Interviewer: What is the target?

Designer: It is D,D-heptose 1,7-bisphosphate phosphatase from Candidatus Pelagibacterales, possibly just one domain of it. The binder is a nanobody, and its site spans target loops and helices, with nonpolar patches among positively charged side chains.

Interviewer: The target sequence is: MKKKNKNKIQAVFLDRDGTINYDSGYTHKFSNFKFRPKVIDGLRFLSKKNFLIFIVTNQAGIAKGKFKLSDLNKLHMKLKEFLKKKNITVNEIQYCPYHPKAIIKKYQKITNLRKPGNLMIKNILKKWNVDLKRSFMLGDMPSDKLAAKRSNLYFEYVKSNFLQQVKKIEKKISNY

The starting nanobody, numbered sequentially rather than by an antibody scheme, is: EVQLVESGGGLVQAGGSLRLSCVASGIIIPDSLMAWYRQPPGNERDWVATIYGTLLDYADSVKGRFTVSRDNAKNTLYLQMNSLEPEDTATYYCWDHDEEIWGQGTLVTVSS

Predicted complex (target, then binder):
Amino acid sequence: MKKKNKNKIQAVFLDRDGTINYDSGYTHKFSNFKFRPKVIDGLRFLSKKNFLIFIVTNQAGIAKGKFKLSDLNKLHMKLKEFLKKKNITVNEIQYCPYHPKAIIKKYQKITNLRKPGNLMIKNILKKWNVDLKRSFMLGDMPSDKLAAKRSNLYFEYVKSNFLQQVKKIEKKISNY
Amino acid sequence: EVQLVESGGGLVQAGGSLRLSCVASGIIIPDSLMAWYRQPPGNERDWVATIYGTLLDYADSVKGRFTVSRDNAKNTLYLQMNSLEPEDTATYYCWDHDEEIWGQGTLVTVSS
């Protein structure tokens, strides 16, 4: 029976493409970033409930030469600014630019940073004092589920009503 | 360059069985993470089953009825579907994690 650490904070870990936004393939411009239904409402709900919000995303388009790291950084900057104007703080975005079959040699790498490896989650856990028992991950792919499992995070595949889904999860973990 | 082609779908009566195949047309990383999804009419794609090396995982709705397997020598992913129910009616897609590609889908219709 562990005593709850008063400084630990509940968090949500989110895949990006197919979870937060529609997956249009190699999304790298904010003008093409289309939020899935009720995602913004769900993120505002979680922010109001004092969740840390993290994004963990494989971005093999960089390794495959579809867009540059600078494009991704601009997109994520604009995404964070947009959400901040709606009173939503994305606390950290972790991404993996590597791929075993990269056409750009510096990004050719087998690494646990790429999901289903969990190194992106571990990097967040080193920096932030997260309460894993009151935290969860949403994603749309089996690689997300495996990354969450390896980090002892509760996982659900994202559902069409994102707001309803996160309300149900929060209700479960608020019973601690 | 790599394409995934599903086959084996069709019309089957409830309680019946089908075996789906997903053949890769190029070089696939052996024992890579691959998955089956299905899209019921008018709905989004739902995850069905995953294979990753020796790790097998199934959606609760299909556990005990469906079996995923692969033959690396043939570059083929299989889904054995037994005790089919009308709710299993969907277009079934395979997916490869490392190639980040979908197949074109194969339609399964389960009649009552």

How should we read the results?

Designer: Every structure is a model, and every verdict on binding is a prediction computed from the modeled interface. Each trial is made from, and compared with, the best design so far.

Interviewer: We begin in the binder's CDR2, with Tyr52 to Gln. What does the tyrosine do?

Designer: It rests against the target's Pro116 and Leu146. The replacement is predicted to impair binding severely. Glutamine hydrogen-bonds to the target's Arg150 but gives up those nonpolar contacts, and the binder's Leu55 also loses touch with Leu146. A polar link is probably poor compensation for a ring covering this patch.

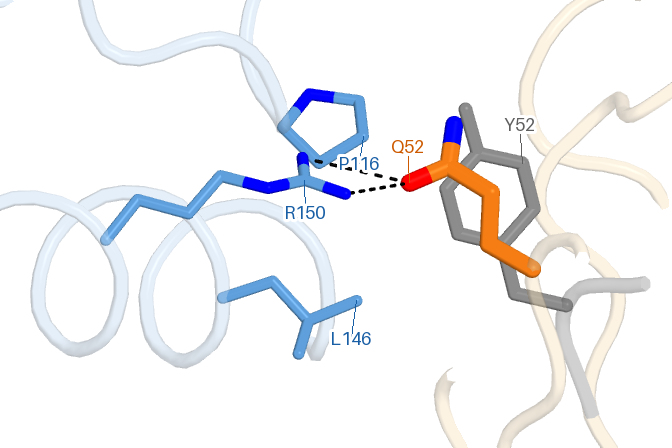
Tyr52 to Gln near the target's Pro116, Leu146 and Arg150, with the old side chain gray, the new one orange and target residues blue. Each close-up shows one of several predicted models, with close polar atoms joined by dashes; only those that persist from model to model count as bonds in the text.

Interviewer: What about His97 to Thr together with Glu99 to Asp, both in CDR3?

Designer: His97 lies against the target's Arg114, Pro116 and Ser143, hydrogen-bonding to Arg114 and the Lys115 backbone. Glu99 makes a salt bridge to the target's Lys101 and a backbone hydrogen bond to Lys64. The pair comes out far behind in the prediction. Thr97 retains only a backbone bond to Arg114, while Asp99 keeps Lys101 but loses Lys64. Shorter side chains may loosen the loop's hold, though either replacement could be responsible.

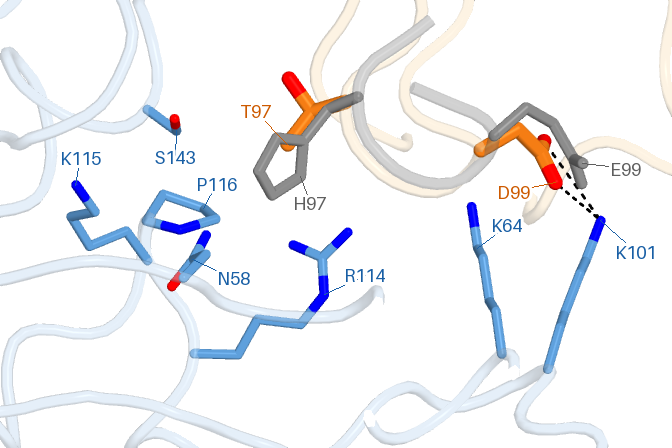
His97 to Thr and Glu99 to Asp, with the target's Lys64, Lys101, Arg114, Pro116 and Ser143.

Interviewer: How does Trp95 to Ile fare, at the base of CDR3?

Designer: The tryptophan leans on the target's Met141. Isoleucine is predicted to destabilize the complex greatly. The model finds no reliable binding arrangement, so there are no new contacts to read. Isoleucine is nonpolar too, so shape may be the trouble: it branches right next to the backbone.

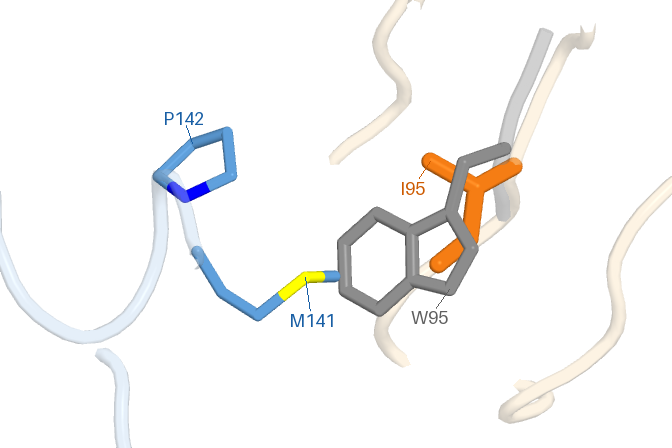
Trp95 to Ile beside the target's Met141 and Pro142.

Interviewer: And Ala35 to Asp, in CDR1?

Designer: Ala35 just grazes the target's Pro142. Aspartate is expected to hurt badly, and the nanobody can no longer be placed with confidence. A charge in this close, nonpolar spot would probably shed water without finding a partner.

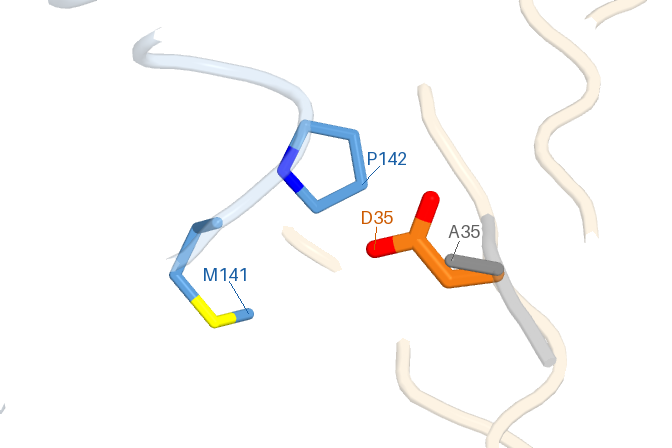
Ala35 to Asp near the target's Met141 and Pro142.

Interviewer: Back in CDR3, what happens with Glu100 to His?

Designer: Glu100 forms salt bridges with the target's Lys64 and Arg114. Its replacement is predicted to be very harmful. No trustworthy complex emerges, plausibly because a mostly neutral histidine cannot balance those positive charges.

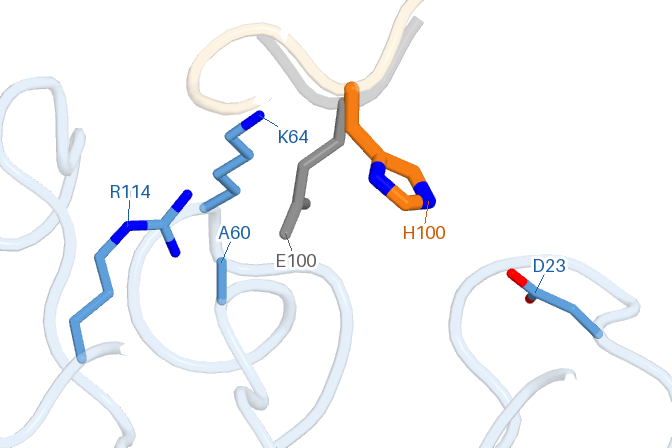
Glu100 to His among the target's Asp23, Ala60, Lys64 and Arg114.

Interviewer: Suppose we combine Tyr52 to Phe with Glu100 to Ser.

Designer: The tyrosine covers the target's Pro116 and Leu146, and the glutamate pairs with its Lys64 and Arg114. This design comes out behind in the prediction. Phe52 preserves the ring's contacts, whereas Ser100 makes no lasting contact with the target. The missing salt bridges are the likelier cause, but the trial doesn't separate the two replacements.

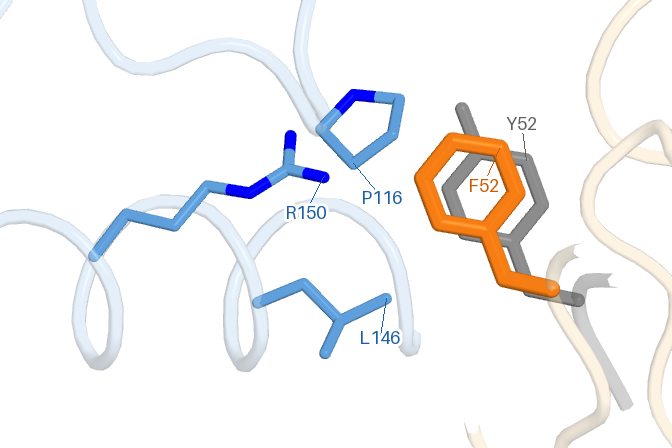
Tyr52 to Phe with the target's Pro116, Leu146 and Arg150.

Interviewer: What does Thr50 to Gln do in CDR2?

Designer: Thr50 sits against the target's Pro142. Glutamine is predicted to impair binding sharply, leaving the nanobody's position uncertain. There may be too little room against the proline for a longer side chain.

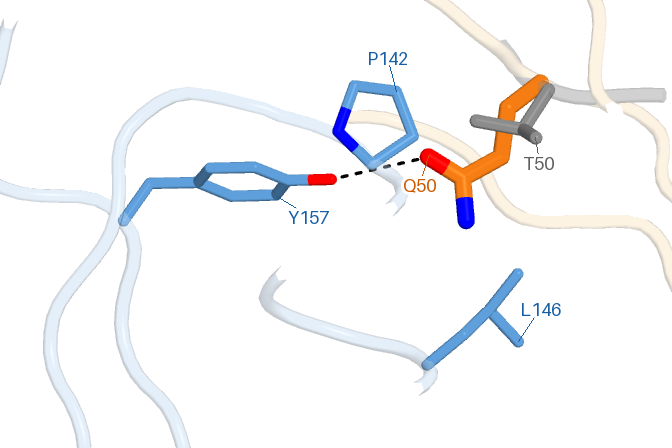
Thr50 to Gln near the target's Pro142, Leu146 and Tyr157.

Interviewer: How about His97 to Tyr?

Designer: The histidine nestles among the target's Arg114, Lys115, Pro116 and Ser143. Tyrosine is expected to hurt a great deal. The model offers no dependable arrangement, and I suspect the larger ring crowds a niche suited to a compact hydrogen-bonding group.

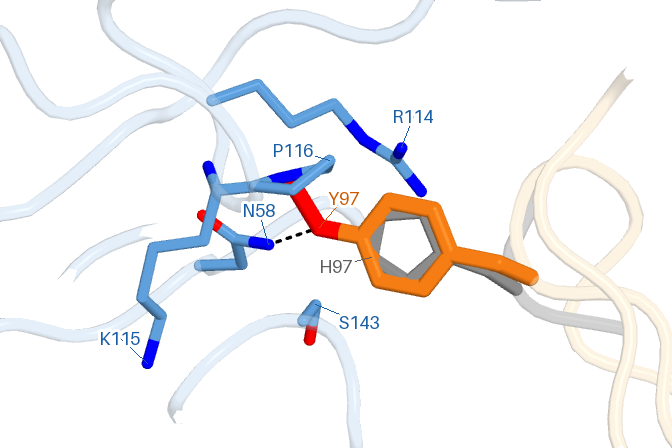
His97 to Tyr among the target's Asn58, Arg114, Lys115, Pro116 and Ser143.

Interviewer: Now consider Trp95 to Leu.

Designer: This is again the tryptophan touching the target's Met141. Leucine is predicted to improve binding, and it is carried forward into the best design so far. It keeps the Met141 contact, while the binder's His97 gains a hydrogen bond to the target's Ser143 and gives up some of its hold on Arg114 and Lys115. Less bulk may let CDR3 settle differently. Leucine branches farther from the backbone than isoleucine, which could explain their opposite results.

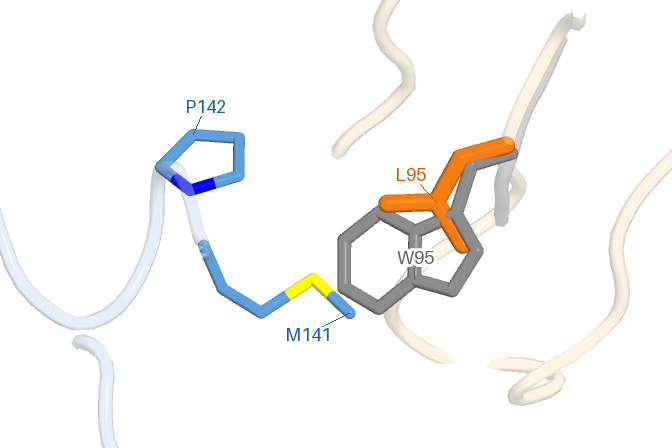
Trp95 to Leu beside the target's Met141 and Pro142.

Interviewer: What follows from Met34 to Gln in CDR1, along with Tyr52 to Trp?

Designer: Met34 has no consistent contact with the target, and Tyr52 lies on the target's Pro116 and Leu146. Together the replacements are predicted to stabilize the complex, so both are kept. Trp52 covers the same patch and extends to the target's Arg150, while Gln34 makes no regular contact either. A broader ring suits both nonpolar surface and an arginine's flat, charged end. That is a plausible reason, though an indirect contribution from Gln34 can't be excluded.

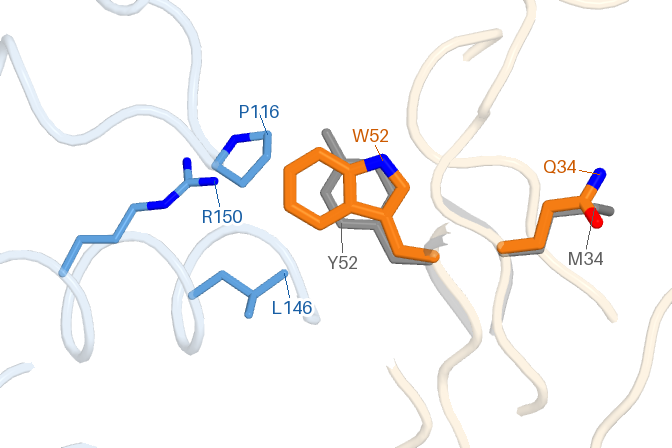
Tyr52 to Trp and Met34 to Gln, with the target's Pro116, Leu146 and Arg150.

Interviewer: And Ile28 to Leu in CDR1, paired with Glu100 to Leu?

Designer: Ile28 only brushes the target's Lys101, and Glu100 is the acid facing its Lys64 and Arg114. The combination is predicted to be highly harmful, with no convincing bound arrangement. Putting a nonpolar group among positive charges seems the likelier problem, given the earlier Glu100 replacements, but Leu28 may share the blame.

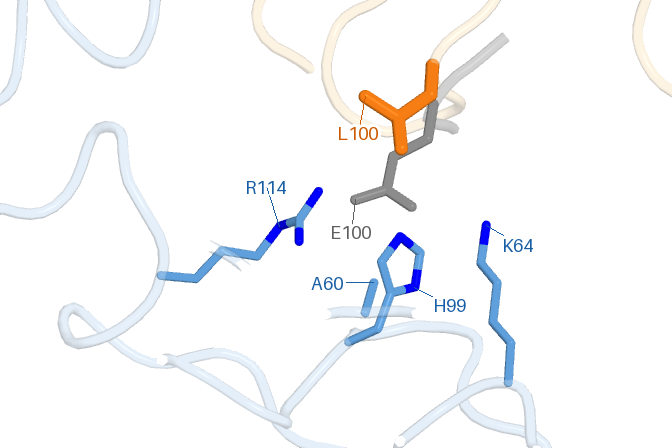
Glu100 to Leu near the target's Ala60, Lys64, His99 and Arg114.

Interviewer: What if we make Leu95 to Trp, restoring the original residue?

Designer: Leu95 touches the target's Met141. The reversal falls far behind in the prediction. Tryptophan still reaches Met141, and the binder's His97 regains contacts with the target's Arg114 and Lys115 but loses its hydrogen bond to Ser143. This suggests that position 95 matters through how it seats the neighboring loop.

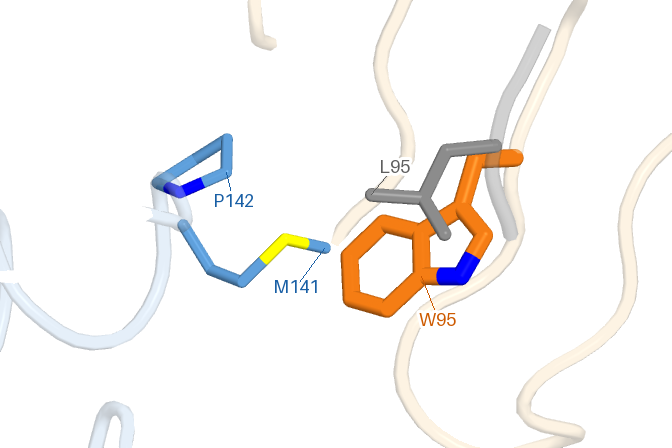
Leu95 to Trp with the target's Met141 and Pro142.

Interviewer: Where does His97 to Asn take us?

Designer: At this stage His97 touches and hydrogen-bonds to the target's Ser143, with a backbone bond to Arg114. Asparagine is predicted to be helpful and joins the best design so far. It hydrogen-bonds to both the side chain and the backbone of Ser143, and the binder's Asp98 takes over the backbone bond to Arg114. A small amide can donate and accept hydrogen bonds, probably with a reach that threonine lacks and without tyrosine's bulk.

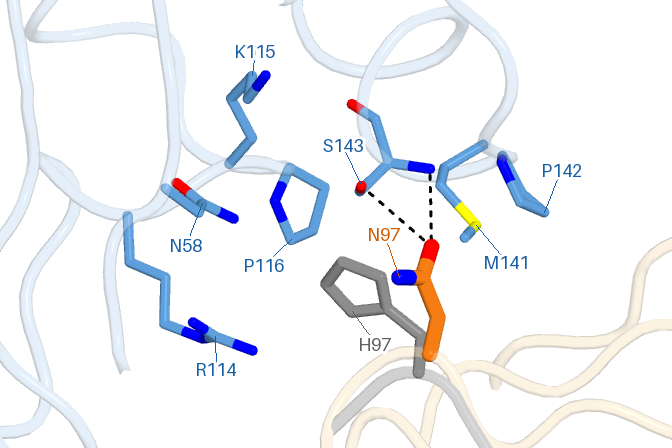
His97 to Asn with the target's Arg114, Lys115, Pro116 and Ser143.

Interviewer: With Asn97 in place, how does Leu95 to Trp behave?

Designer: The leucine still rests on the target's Met141. Tryptophan is again predicted to destabilize the complex substantially. It maintains that contact, but the binder's Asn97 loses the Ser143 backbone and bonds to the target's Arg114 and Lys115 instead. As before, the bulky ring appears to steer position 97 away from its better fit at Ser143.

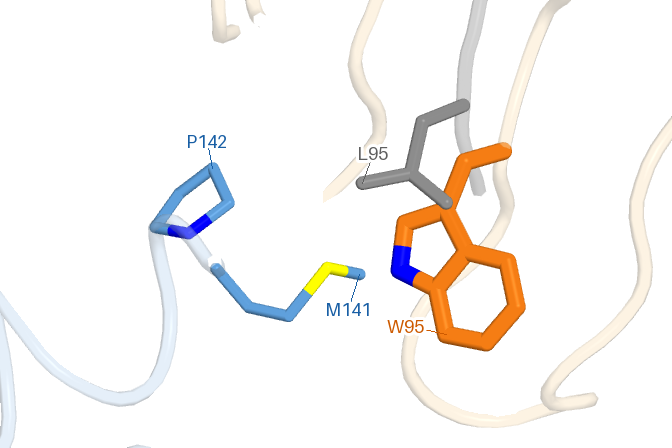
Leu95 to Trp next to the target's Met141 and Pro142.

Interviewer: What about Asp98 to Trp, in CDR3?

Designer: Asp98 makes backbone hydrogen bonds with the target's His99 and Arg114. This replacement is expected to hurt. Tryptophan keeps the His99 bond and lies against Arg114 and Pro116, but the hydrogen bond to Arg114 disappears. The added surface apparently doesn't repay that loss, and removing an acid near an arginine may cost something too.

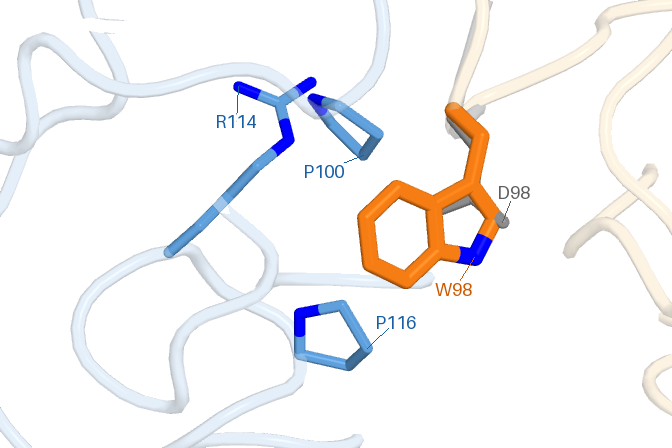
Asp98 to Trp near the target's Pro100, Arg114 and Pro116.

Interviewer: And Thr50 to Trp?

Designer: The threonine touches the target's Pro142. The prediction puts tryptophan far behind. It contacts the target's Met141, Pro142 and Tyr157, but the whole nanobody shifts, and the binder's Leu33 comes away from the target's Ser143 and Leu146. As with glutamine, the likely problem is too much side chain for the space.

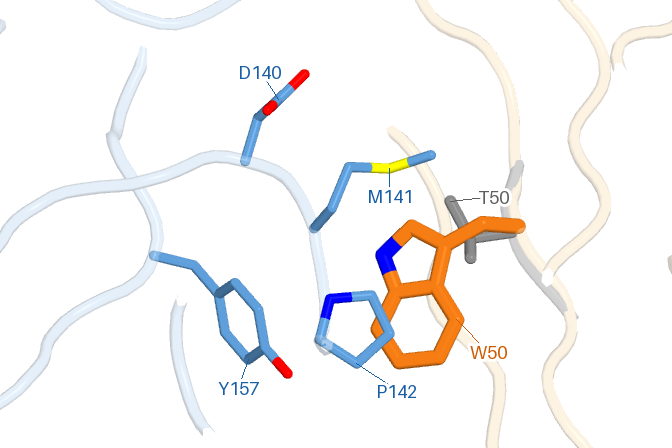
Thr50 to Trp with the target's Asp140, Met141, Pro142 and Tyr157, the old binder overlaid on the new pose.

Interviewer: What does Leu33 to Tyr do in CDR1?

Designer: Leu33 fits among the target's Pro116, Pro142, Ser143 and Leu146. Tyrosine is predicted to impair binding heavily, and no credible complex is found. A long, rigid ring probably overfills this hollow.

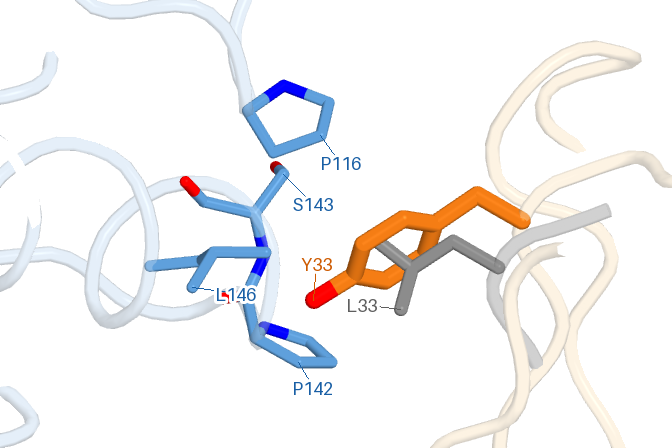
Leu33 to Tyr among the target's Pro116, Pro142, Ser143 and Leu146.

Interviewer: Which design is best overall?

Designer: The one carrying Met34 to Gln, Tyr52 to Trp, Trp95 to Leu and His97 to Asn. It is predicted to bind far better than the start, and its interface is modeled with confidence.

Its sequence is: EVQLVESGGGLVQAGGSLRLSCVASGIIIPDSLQAWYRQPPGNERDWVATIWGTLLDYADSVKGRFTVSRDNAKNTLYLQMNSLEPEDTATYYCLDNDEEIWGQGTLVTVSS

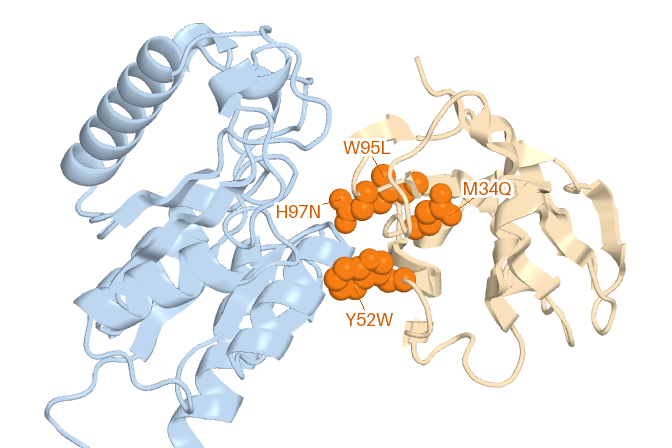
The whole final complex, with the target pale blue, the binder pale orange and side chains that differ from the start as orange spheres.

Interviewer: So what does this target want from a binder?

Designer: The predictions favor a close fit around the target's Met141, Pro142 and Ser143: leucines at binder positions 33 and 95, small residues at 35 and 50, and asparagine at 97 to hydrogen-bond with Ser143. They favor a broad aromatic ring at 52, over the target's Pro116 and Leu146 and reaching Arg150.

They also favor keeping CDR3 acidic, with Asp98 and Glu100 engaging the target's Arg114 and Glu99 engaging its Lys101. The binder's Glu44 and Asp57 pair with the target's Arg36 and Lys145, though no trial tests them.

The models argue against extra bulk at 33, 50, 97 or 98, isoleucine or tryptophan at 95, an acid at 35, and losing the ring at 52 or the charge at 100. Here a new contact seems worthwhile only when the surrounding interface stays well seated.